# Mutating a minibinder against ClpA

The target is ClpA, the ATP-binding subunit of the ATP-dependent Clp protease, from Actinomycetes.

Target sequence: MFERFTKDARSAVVDAQQVARHAHSDQIDSRHLLVALAECAGPARTALADGGVDTAALVESARARIEAGDALDPAALAAVGIDLDEVTRATEATFGEGALARAGRTLRGRRKHIPFTPDAKKSLELALREAIRLGSKEIHGGHLLLGLTRGESPARTLLSDAGADVDRVRHLAEGSSRAA

Starting binder sequence: SEAEELDRLEYRRARRRARRLRRADGEDVAGVSDEDLIQFFRTIFRAQAEGIVPEYEPGADFETPEDLEDEDDD

Predicted starting complex, target first:
């Protein structure tokens, strides 16, 4: 029944690694998977676009939030008296924009595996359950999108924050699966 | 060979994860064969392993302390 992922679904899982490497992330969460799905032509990008989501803007915003979220947390640093903005300005004046965040992540991410977070693993398992529920013989990007948004997840939050009607996007992704 | 050992390890991890999924949510996947569940996890593990250093063991991310205690003899 599930003999293989479709090309777009497999590419999304592979490309989530590259999203994480580019952002110098220590882990792959559901946001990285969402970016990979939105960048890849297929049922997931179609459902987002038909649901009124500007996928290019979503990807740009998501990548920026991923990079910022993996940087030093300004609120936590402020609680201990560290002015993140001043440290960042001094470092970037010397080494260029984003240098502090890149330096902290580069040594960990260059030569080793980047693991999935628990929410990313759960989202992938939920995608399987969505494909089964919809009677699909394959797992495609629409099922991954459904899995990312079936429960609470960083990806679902990112869509909601971008103003997406998540229920509509999910409905459109379901329709794509049934039309197969 | 090392490739054959990694493939066997991948299969065992996928089967272990498939068994955990069925125990936790068996009714949701009752119509899916064990081989289909195993193949689902193997596909994820293989996709994640592409382009990673040779020392990475496929499926290591999906193991928990409970999985390591529950050794399978497949």
């Amino acid at each position: 029944m599930f003999e293989r992922f479709t090309k777009d679904a497999r590419s999304a899982v592979v490309d989530a690694q590259q999203v994480a490497r580019h952002a110098h992330s220590d882990q792959i969460d559901s946001r990285h998977l969402l970016v990979a799905l939105a960048e890849c032509a297929g049922p997931a990008r179609t459902a987002l676009a038909d649901g009124g989501v500007d996928t290019a803007a979503l990807v740009e915003s998501a990548r920026a939030r991923i990079e910022a979220g993996d940087a030093l947390d300004p609120a936590a640093l402020a609680a201990v008296g560290i002015d993140l903005d001043e440290v960042t300005r001094a470092t970037e004046a010397t080494f260029g924009e984003g240098a502090l965040a890149r330096a902290g992540r580069t040594l960990r991410g260059r030569r080793k595996h980047i693991p999935f977070t628990p929410d990313a693993k759960k989202s992938l398992e939920l995608a399987l359950r969505e494909a089964i529920r919809l009677g699909s013989k394959e797992i495609h990007g629409g099922h991954l999108l459904l899995g990312l948004t079936r429960g609470e997840s960083p990806a679902r939050t990112l869509l909601s924050d971008a103003g997406a009607d998540v229920d509509r996007v999910r409905h459109l992704a379901e329709g794509s699966s049934r039309a197969a | 060979s090392e490739a054959e050992e990694l493939d066997r390890l991948e299969y065992r991890r996928a089967r272990r994860r498939a068994r955990r999924l069925r125990r936790a949510d068996g009714e949701d996947v009752a119509g899916v064969s064990d081989e289909d569940l195993i193949q689902f996890f193997r596909t994820i593990f293989r996709a994640q392993a592409e382009g990673i250093v040779p020392e990475y063991e496929p499926g290591a991310d999906f193991e928990t302390p409970e999985d390591l205690e529950d050794e399978d003899d497949d």

Every structure and binding outcome described here is computed, not measured.

## Step 1: p.Phe41Tyr

Does p.Phe41Tyr weaken the interaction between binder and target? Yes, it is predicted to weaken it. Phe41, in the binder's second helix, rests against target Glu125, whereas the tyrosine variant cannot be placed reliably. The contacts do not explain the cost of the added hydroxyl. The starting binder remains the template, meaning the best design so far.

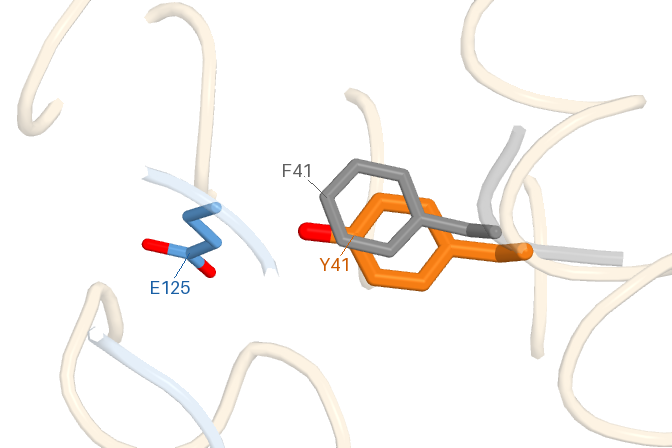
p.Phe41Tyr overlaid on the template's pose, with the old side chain gray, the new one orange and target Glu125 blue. Throughout, dashed lines are the polar contacts of just the one model drawn; the discussion ignores those that don't recur across predictions.

## Step 2: p.Phe62Glu

Is p.Phe62Glu deleterious to binding? Yes, it is predicted to be, and it is dropped. The binder's loop residue Phe62 lies against target Phe116 and Lys121; with glutamate, no dependable complex emerges. Although a carboxylate could pair with lysine, it probably cannot replace the ring's nonpolar packing.

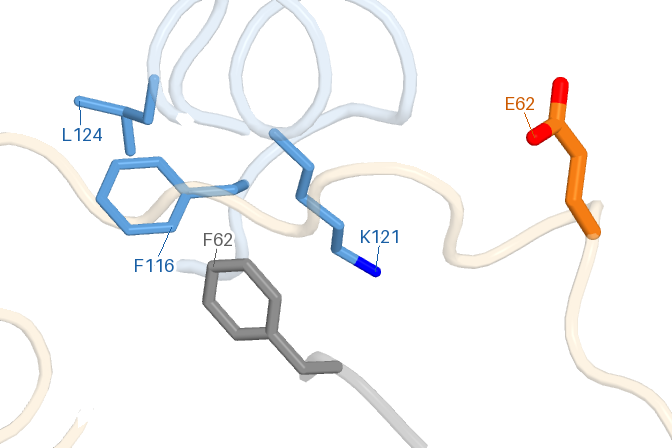
p.Phe62Glu overlaid on the template's pose, near target Phe116, Lys121 and Leu124.

## Step 3: p.Val53Asp

If the template acquires p.Val53Asp, which way does binding move? Upward, by prediction, and the variant becomes the template. Val53, in a binder loop, only grazes target Arg111, and aspartate holds no lasting contact. Elsewhere, binder Asp36 shifts its packing from target Met1 to Phe2. No direct contact explains the gain, though a negative charge may suit the neighborhood of target Arg111 and Lys112.

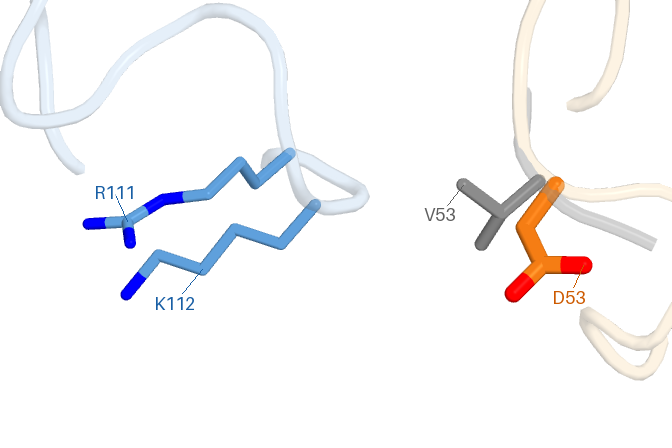
p.Val53Asp with target Arg111 and Lys112.

## Step 4: p.Tyr56Ala

Does p.Tyr56Ala weaken the interaction? Yes, the modelled interaction weakens, so tyrosine stays. Binder Tyr56 reaches from a loop to pack against and hydrogen-bond with target His113. Alanine has neither ring nor hydroxyl, which may be why the variant's placement is uncertain.

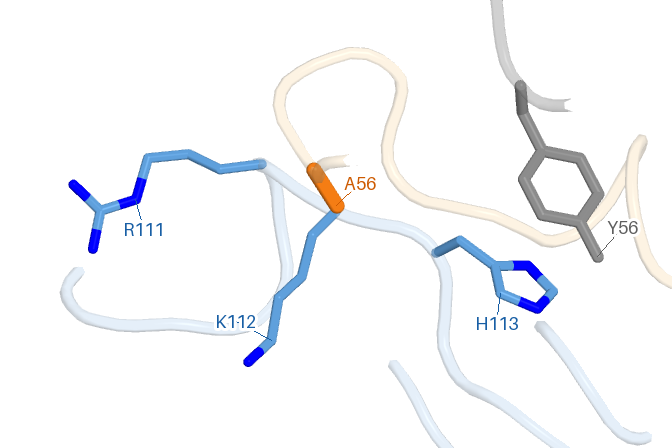
p.Tyr56Ala overlaid on the template's pose, near target Arg111, Lys112 and His113.

## Step 5: p.Gln48Phe

Is p.Gln48Phe deleterious to binding? Yes, it is computed to be deleterious and is set aside. Gln48, in the binder's second helix, touches target His113 and Phe116 and hydrogen-bonds to the Ile114 backbone. Phenylalanine yields no trustworthy arrangement, plausibly because it is bulkier and cannot make that bond.

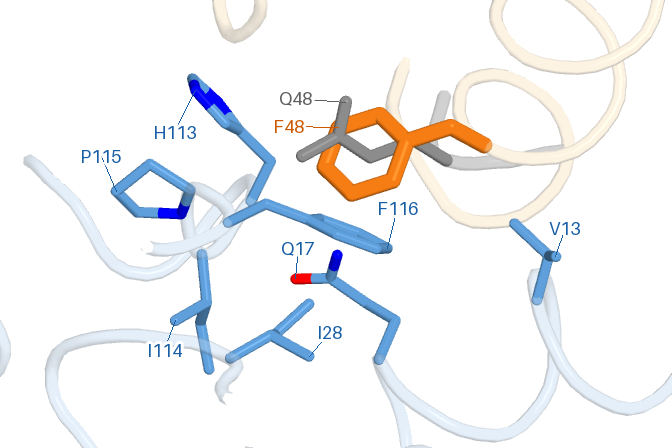
p.Gln48Phe among target residues including His113, Ile114 and Phe116.

## Step 6: p.Phe41Tyr

If the current template takes on p.Phe41Tyr, where does binding go? It is predicted to rise, and the mutation is kept. Binder Tyr41 preserves the ring's packing against target Glu125 and adds a hydrogen bond to it, while binder Phe40 now touches that glutamate too. A hydroxyl is a natural partner for a carboxylate. The template differs from that of step 1 only by Asp53, so the benefit appears to depend on the surrounding sequence.

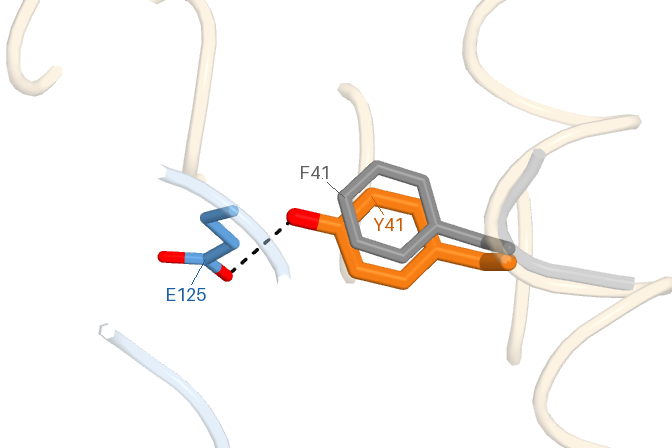
p.Phe41Tyr beside target Glu125.

## Step 7: p.Asp61Lys

Does p.Asp61Lys weaken the interaction? Yes, predicted binding falls sharply, and the template stands. The binder's loop residue Asp61 hydrogen-bonds to target His113 and the Phe116 backbone, rests on Pro115, and bonds through its own backbone to Lys121. Lysine keeps none of this. The binder shifts, its Tyr56 leaving target His113 and its Phe62 leaving target Phe116 and Lys121. A short hydrogen-bond acceptor seems to anchor this loop in a way that a long, positive side chain cannot.

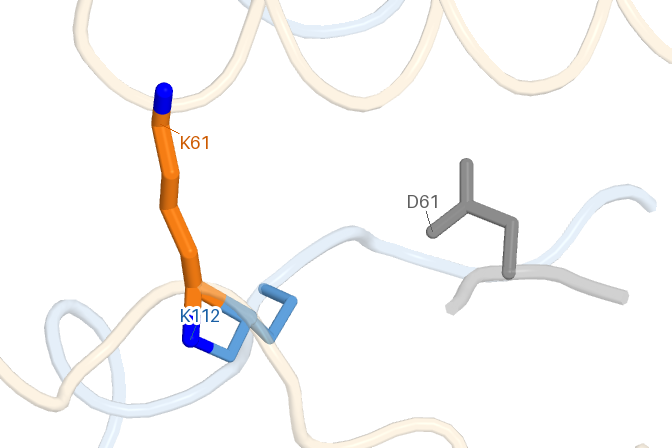
p.Asp61Lys near target Lys112, with the old binder overlaid on the new pose.

## Step 8: p.Ala24Arg

Is p.Ala24Arg deleterious to binding? No; it is predicted to be advantageous and joins the template. Ala24, in the binder's first helix, has no stable contact with the target. Arginine forms a salt bridge with target Glu125, so its length and positive charge probably account for the gain.

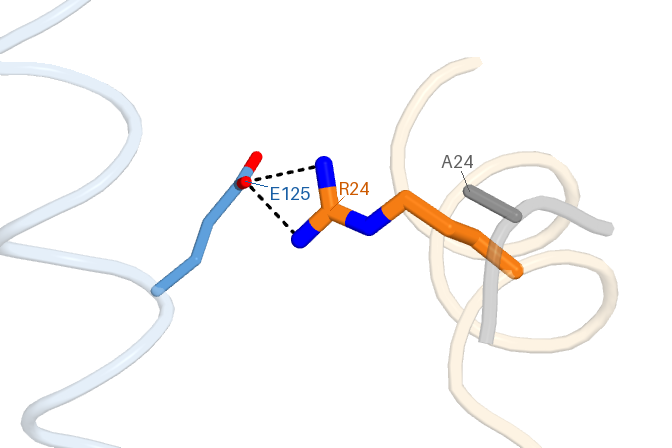
p.Ala24Arg with target Glu125.

## Step 9: p.Phe40Ile

Supposing the template acquires p.Phe40Ile, how does binding move? Steeply downward, by prediction, so the mutation is discarded. Phe40, in the binder's second helix, nestles against target Phe5, Glu125, Leu128 and Ile139. The isoleucine variant has no reliable docking. Although hydrophobic, its smaller, branched side chain probably cannot fill this largely nonpolar site as the ring does.

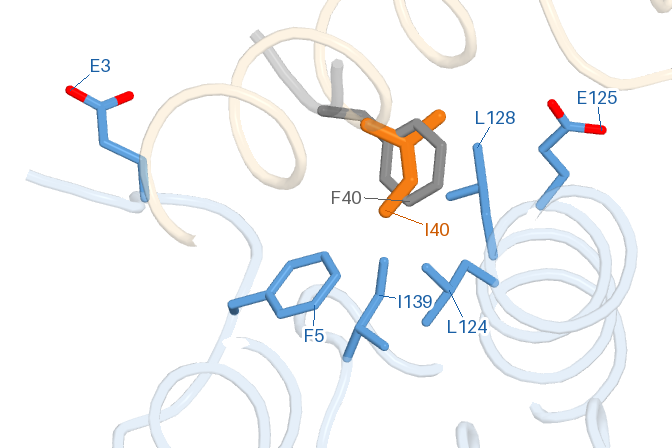
p.Phe40Ile among target residues including Phe5, Leu128 and Ile139.

## Step 10: p.Phe40Leu

Does p.Phe40Leu weaken the interaction? Yes, the computed interaction is far weaker, and phenylalanine stays. Binder Phe40's packing around target Phe5, Leu128 and Ile139 again gives way to an uncertain complex. Leucine suits helices better than isoleucine does, so the shared loss points toward the ring's size and shape.

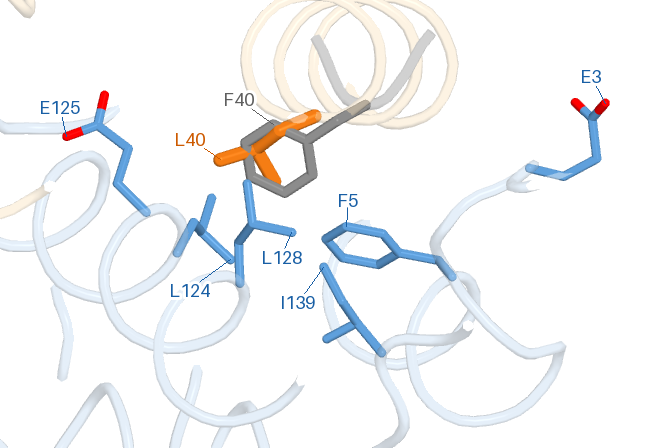
p.Phe40Leu among target residues including Phe5, Leu128 and Ile139.

## Step 11: p.Leu21Lys

Is p.Leu21Lys deleterious to binding? No, it is predicted to be about neutral, and it is not adopted. In the binder's first helix, lysine retains leucine's packing against target Glu125 and adds a salt bridge. Binder Glu27, Val32 and Gln39 gain contacts with target Arg129, Leu128 and Phe2, respectively. However, binder Arg24 loses its bridge to target Glu125, and binder Asp25 lets go of target Arg129. The gains and losses seem to cancel.

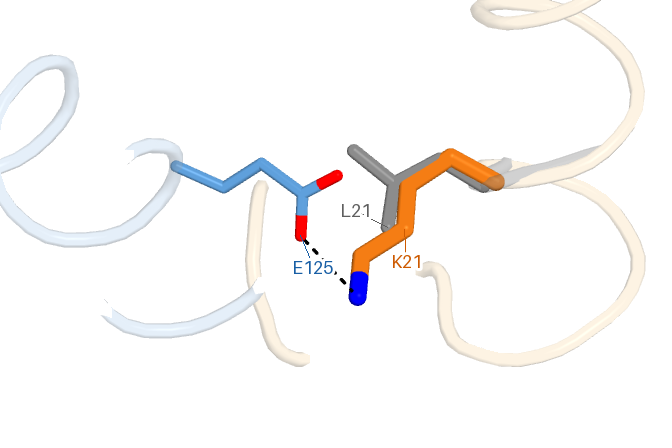
p.Leu21Lys near target Glu125, with the old binder overlaid on the new pose.

## Step 12: p.Glu50Tyr

If p.Glu50Tyr enters the template, which direction does binding take? It is predicted to drop a long way, so glutamate remains. Glu50, in the binder's second helix, forms a salt bridge with target Arg10 and leans on Val14. With tyrosine, the binder's position is unresolved. Losing the charge pair is a likely cause.

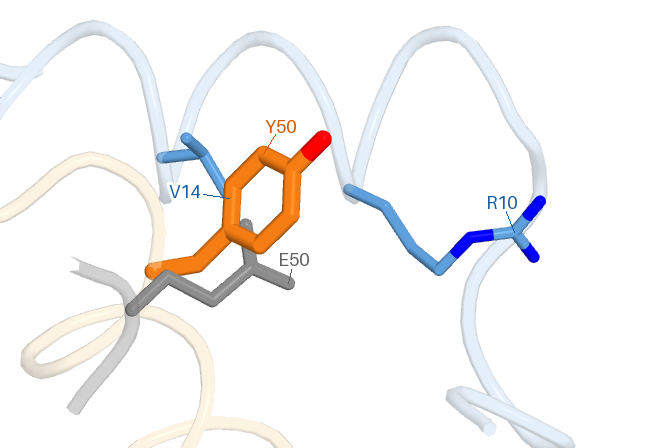
p.Glu50Tyr with target Arg10 and Val14.

## Step 13: p.Ile52Ser

Does p.Ile52Ser weaken the interaction? No, the modelled interaction tightens, and this variant becomes the template. The binder's loop residue Ile52 simply lies against target His113. Serine keeps that contact, hydrogen-bonds to the histidine and also touches target Gln17, while binder Ala47 comes to meet target Arg10. A small hydroxyl-bearing side chain appears to suit these polar neighbors better than a branched hydrocarbon.

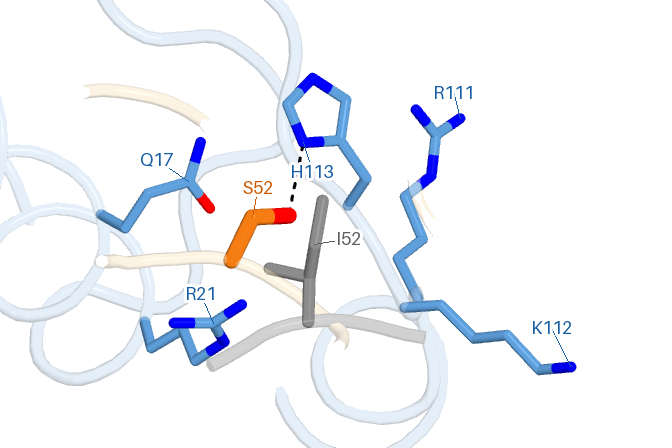
p.Ile52Ser among target residues including Gln17, Arg21 and His113.

## Step 14: p.Arg46Lys

Is p.Arg46Lys deleterious to binding? No, it is computed to be essentially neutral, and the template is unchanged. At this position in the binder's second helix, either side chain only brushes target Arg10. Exchanging positive residues with so little contact presumably alters little.

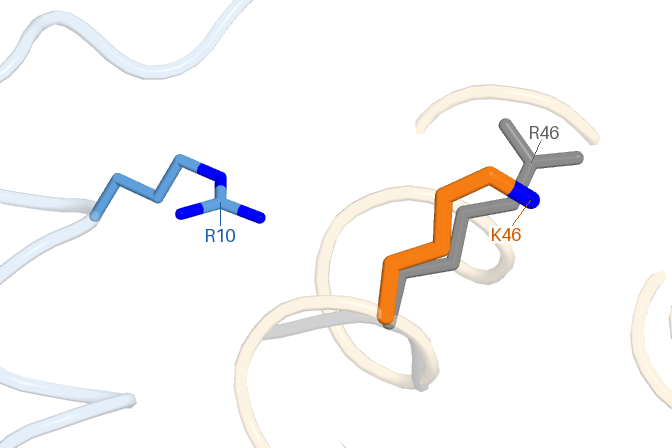
p.Arg46Lys near target Arg10.

## Step 15: p.Glu50Tyr

With Ser52 now in the template, which way does p.Glu50Tyr move binding? Downward, the prediction says, and it is again left out. Binder Tyr50 still touches target Val14 and bonds through its backbone to target Gln17, but the Arg10 salt bridge is gone. Binder Gln48 gains hydrogen bonds to target Gln17 and His113, and binder Thr43 replaces Ala47 against target Arg10. These additions apparently do not repay the lost charge pair.

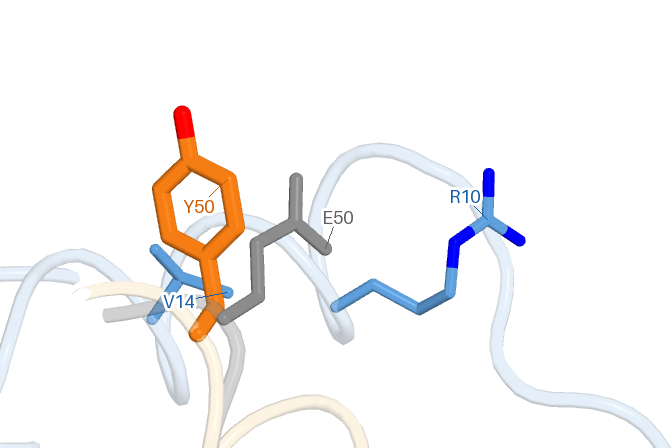
p.Glu50Tyr beside target Arg10 and Val14.

## Step 16: p.Phe40Leu

Does p.Phe40Leu weaken the interaction in the present template? Yes, predicted binding is much weaker, and the mutation is rejected. Binder Leu40 still meets target Leu128 and Ile139 and picks up Arg4, but it lacks the ring's contacts with Phe5 and Glu125. Binder Ala47 also parts from target Arg10. Leucine seems to span only part of the site.

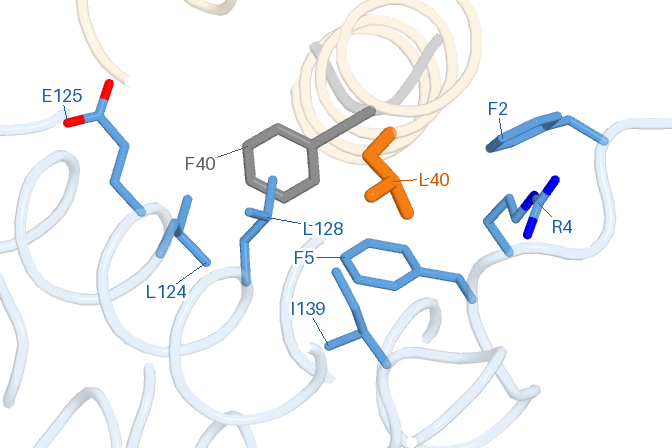
p.Phe40Leu among target residues including Arg4, Phe5, Leu128 and Ile139.

## Step 17: p.Tyr41Ser

Is p.Tyr41Ser deleterious to binding? Yes, strongly so in the prediction, and tyrosine is retained. Binder Tyr41 packs against and hydrogen-bonds to target Glu125, whereas serine makes no persistent contact. Binder Phe40 loses touch with target Glu125, as binder Ala47 does with target Arg10, and binder Asp25 ends up near the like-charged Glu125. A hydroxyl here probably needs the ring to carry it within reach.

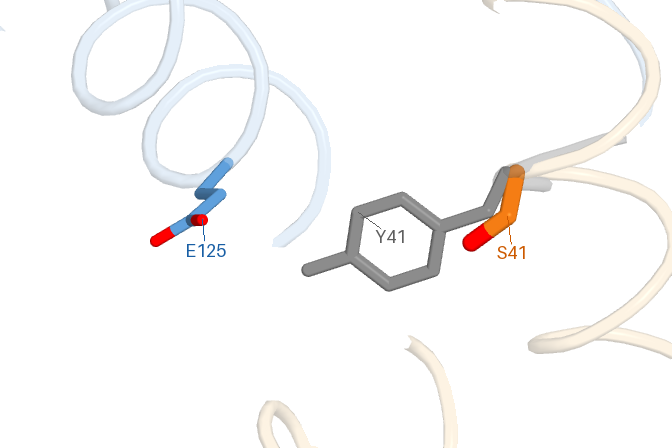
p.Tyr41Ser beside target Glu125.

## p.Ala24Arg + p.Phe41Tyr + p.Ile52Ser + p.Val53Asp

The best design carries these four mutations. It is predicted to bind far better than the starting binder, and its interface is modelled with confidence.

Final binder sequence: SEAEELDRLEYRRARRRARRLRRRDGEDVAGVSDEDLIQFYRTIFRAQAEGSDPEYEPGADFETPEDLEDEDDD

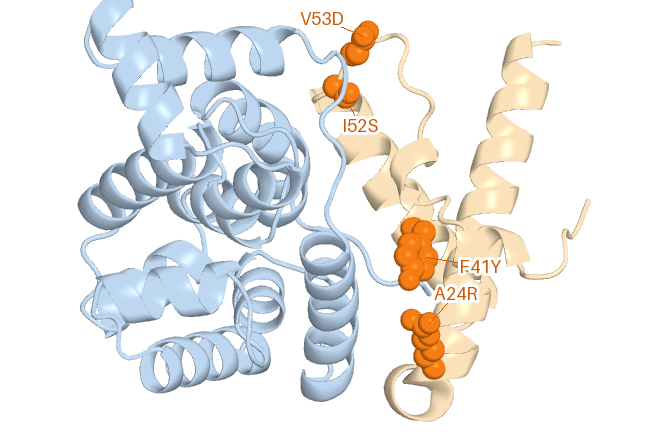
The whole final complex, with the target pale blue, the binder pale orange and the mutated side chains as orange spheres.

## What this target wants from a binder

The predictions favor a nonpolar core on the binder's second helix. Phe40 meets target Phe5, Leu128 and Ile139, supported by binder Thr43 and Ile44. Beside it, position 41 favors a ring against target Glu125, with tyrosine preferred once Asp53 is present.

Around that core, they favor complementary charges: binder Glu50 for target Arg10, binder Asp25 and Asp28 for target Arg129, and binder Arg17 for target Glu125. Arginine also helps at position 24, although its salt bridge is not evident in the final model.

Along the target loop from Lys112 to Phe116, they favor polar binder residues at Gln48 and Ser52, acidic ones at Asp53, Glu55 and Asp61, and rings at Tyr56 and Phe62.

The predictions argue most strongly against leucine or isoleucine at binder position 40, serine at 41, tyrosine at 50 and charge reversal at 61. They also disfavor phenylalanine at 48 and removing the rings at 56 or 62. An added salt bridge, as at position 21, may bring no predicted gain when others are lost.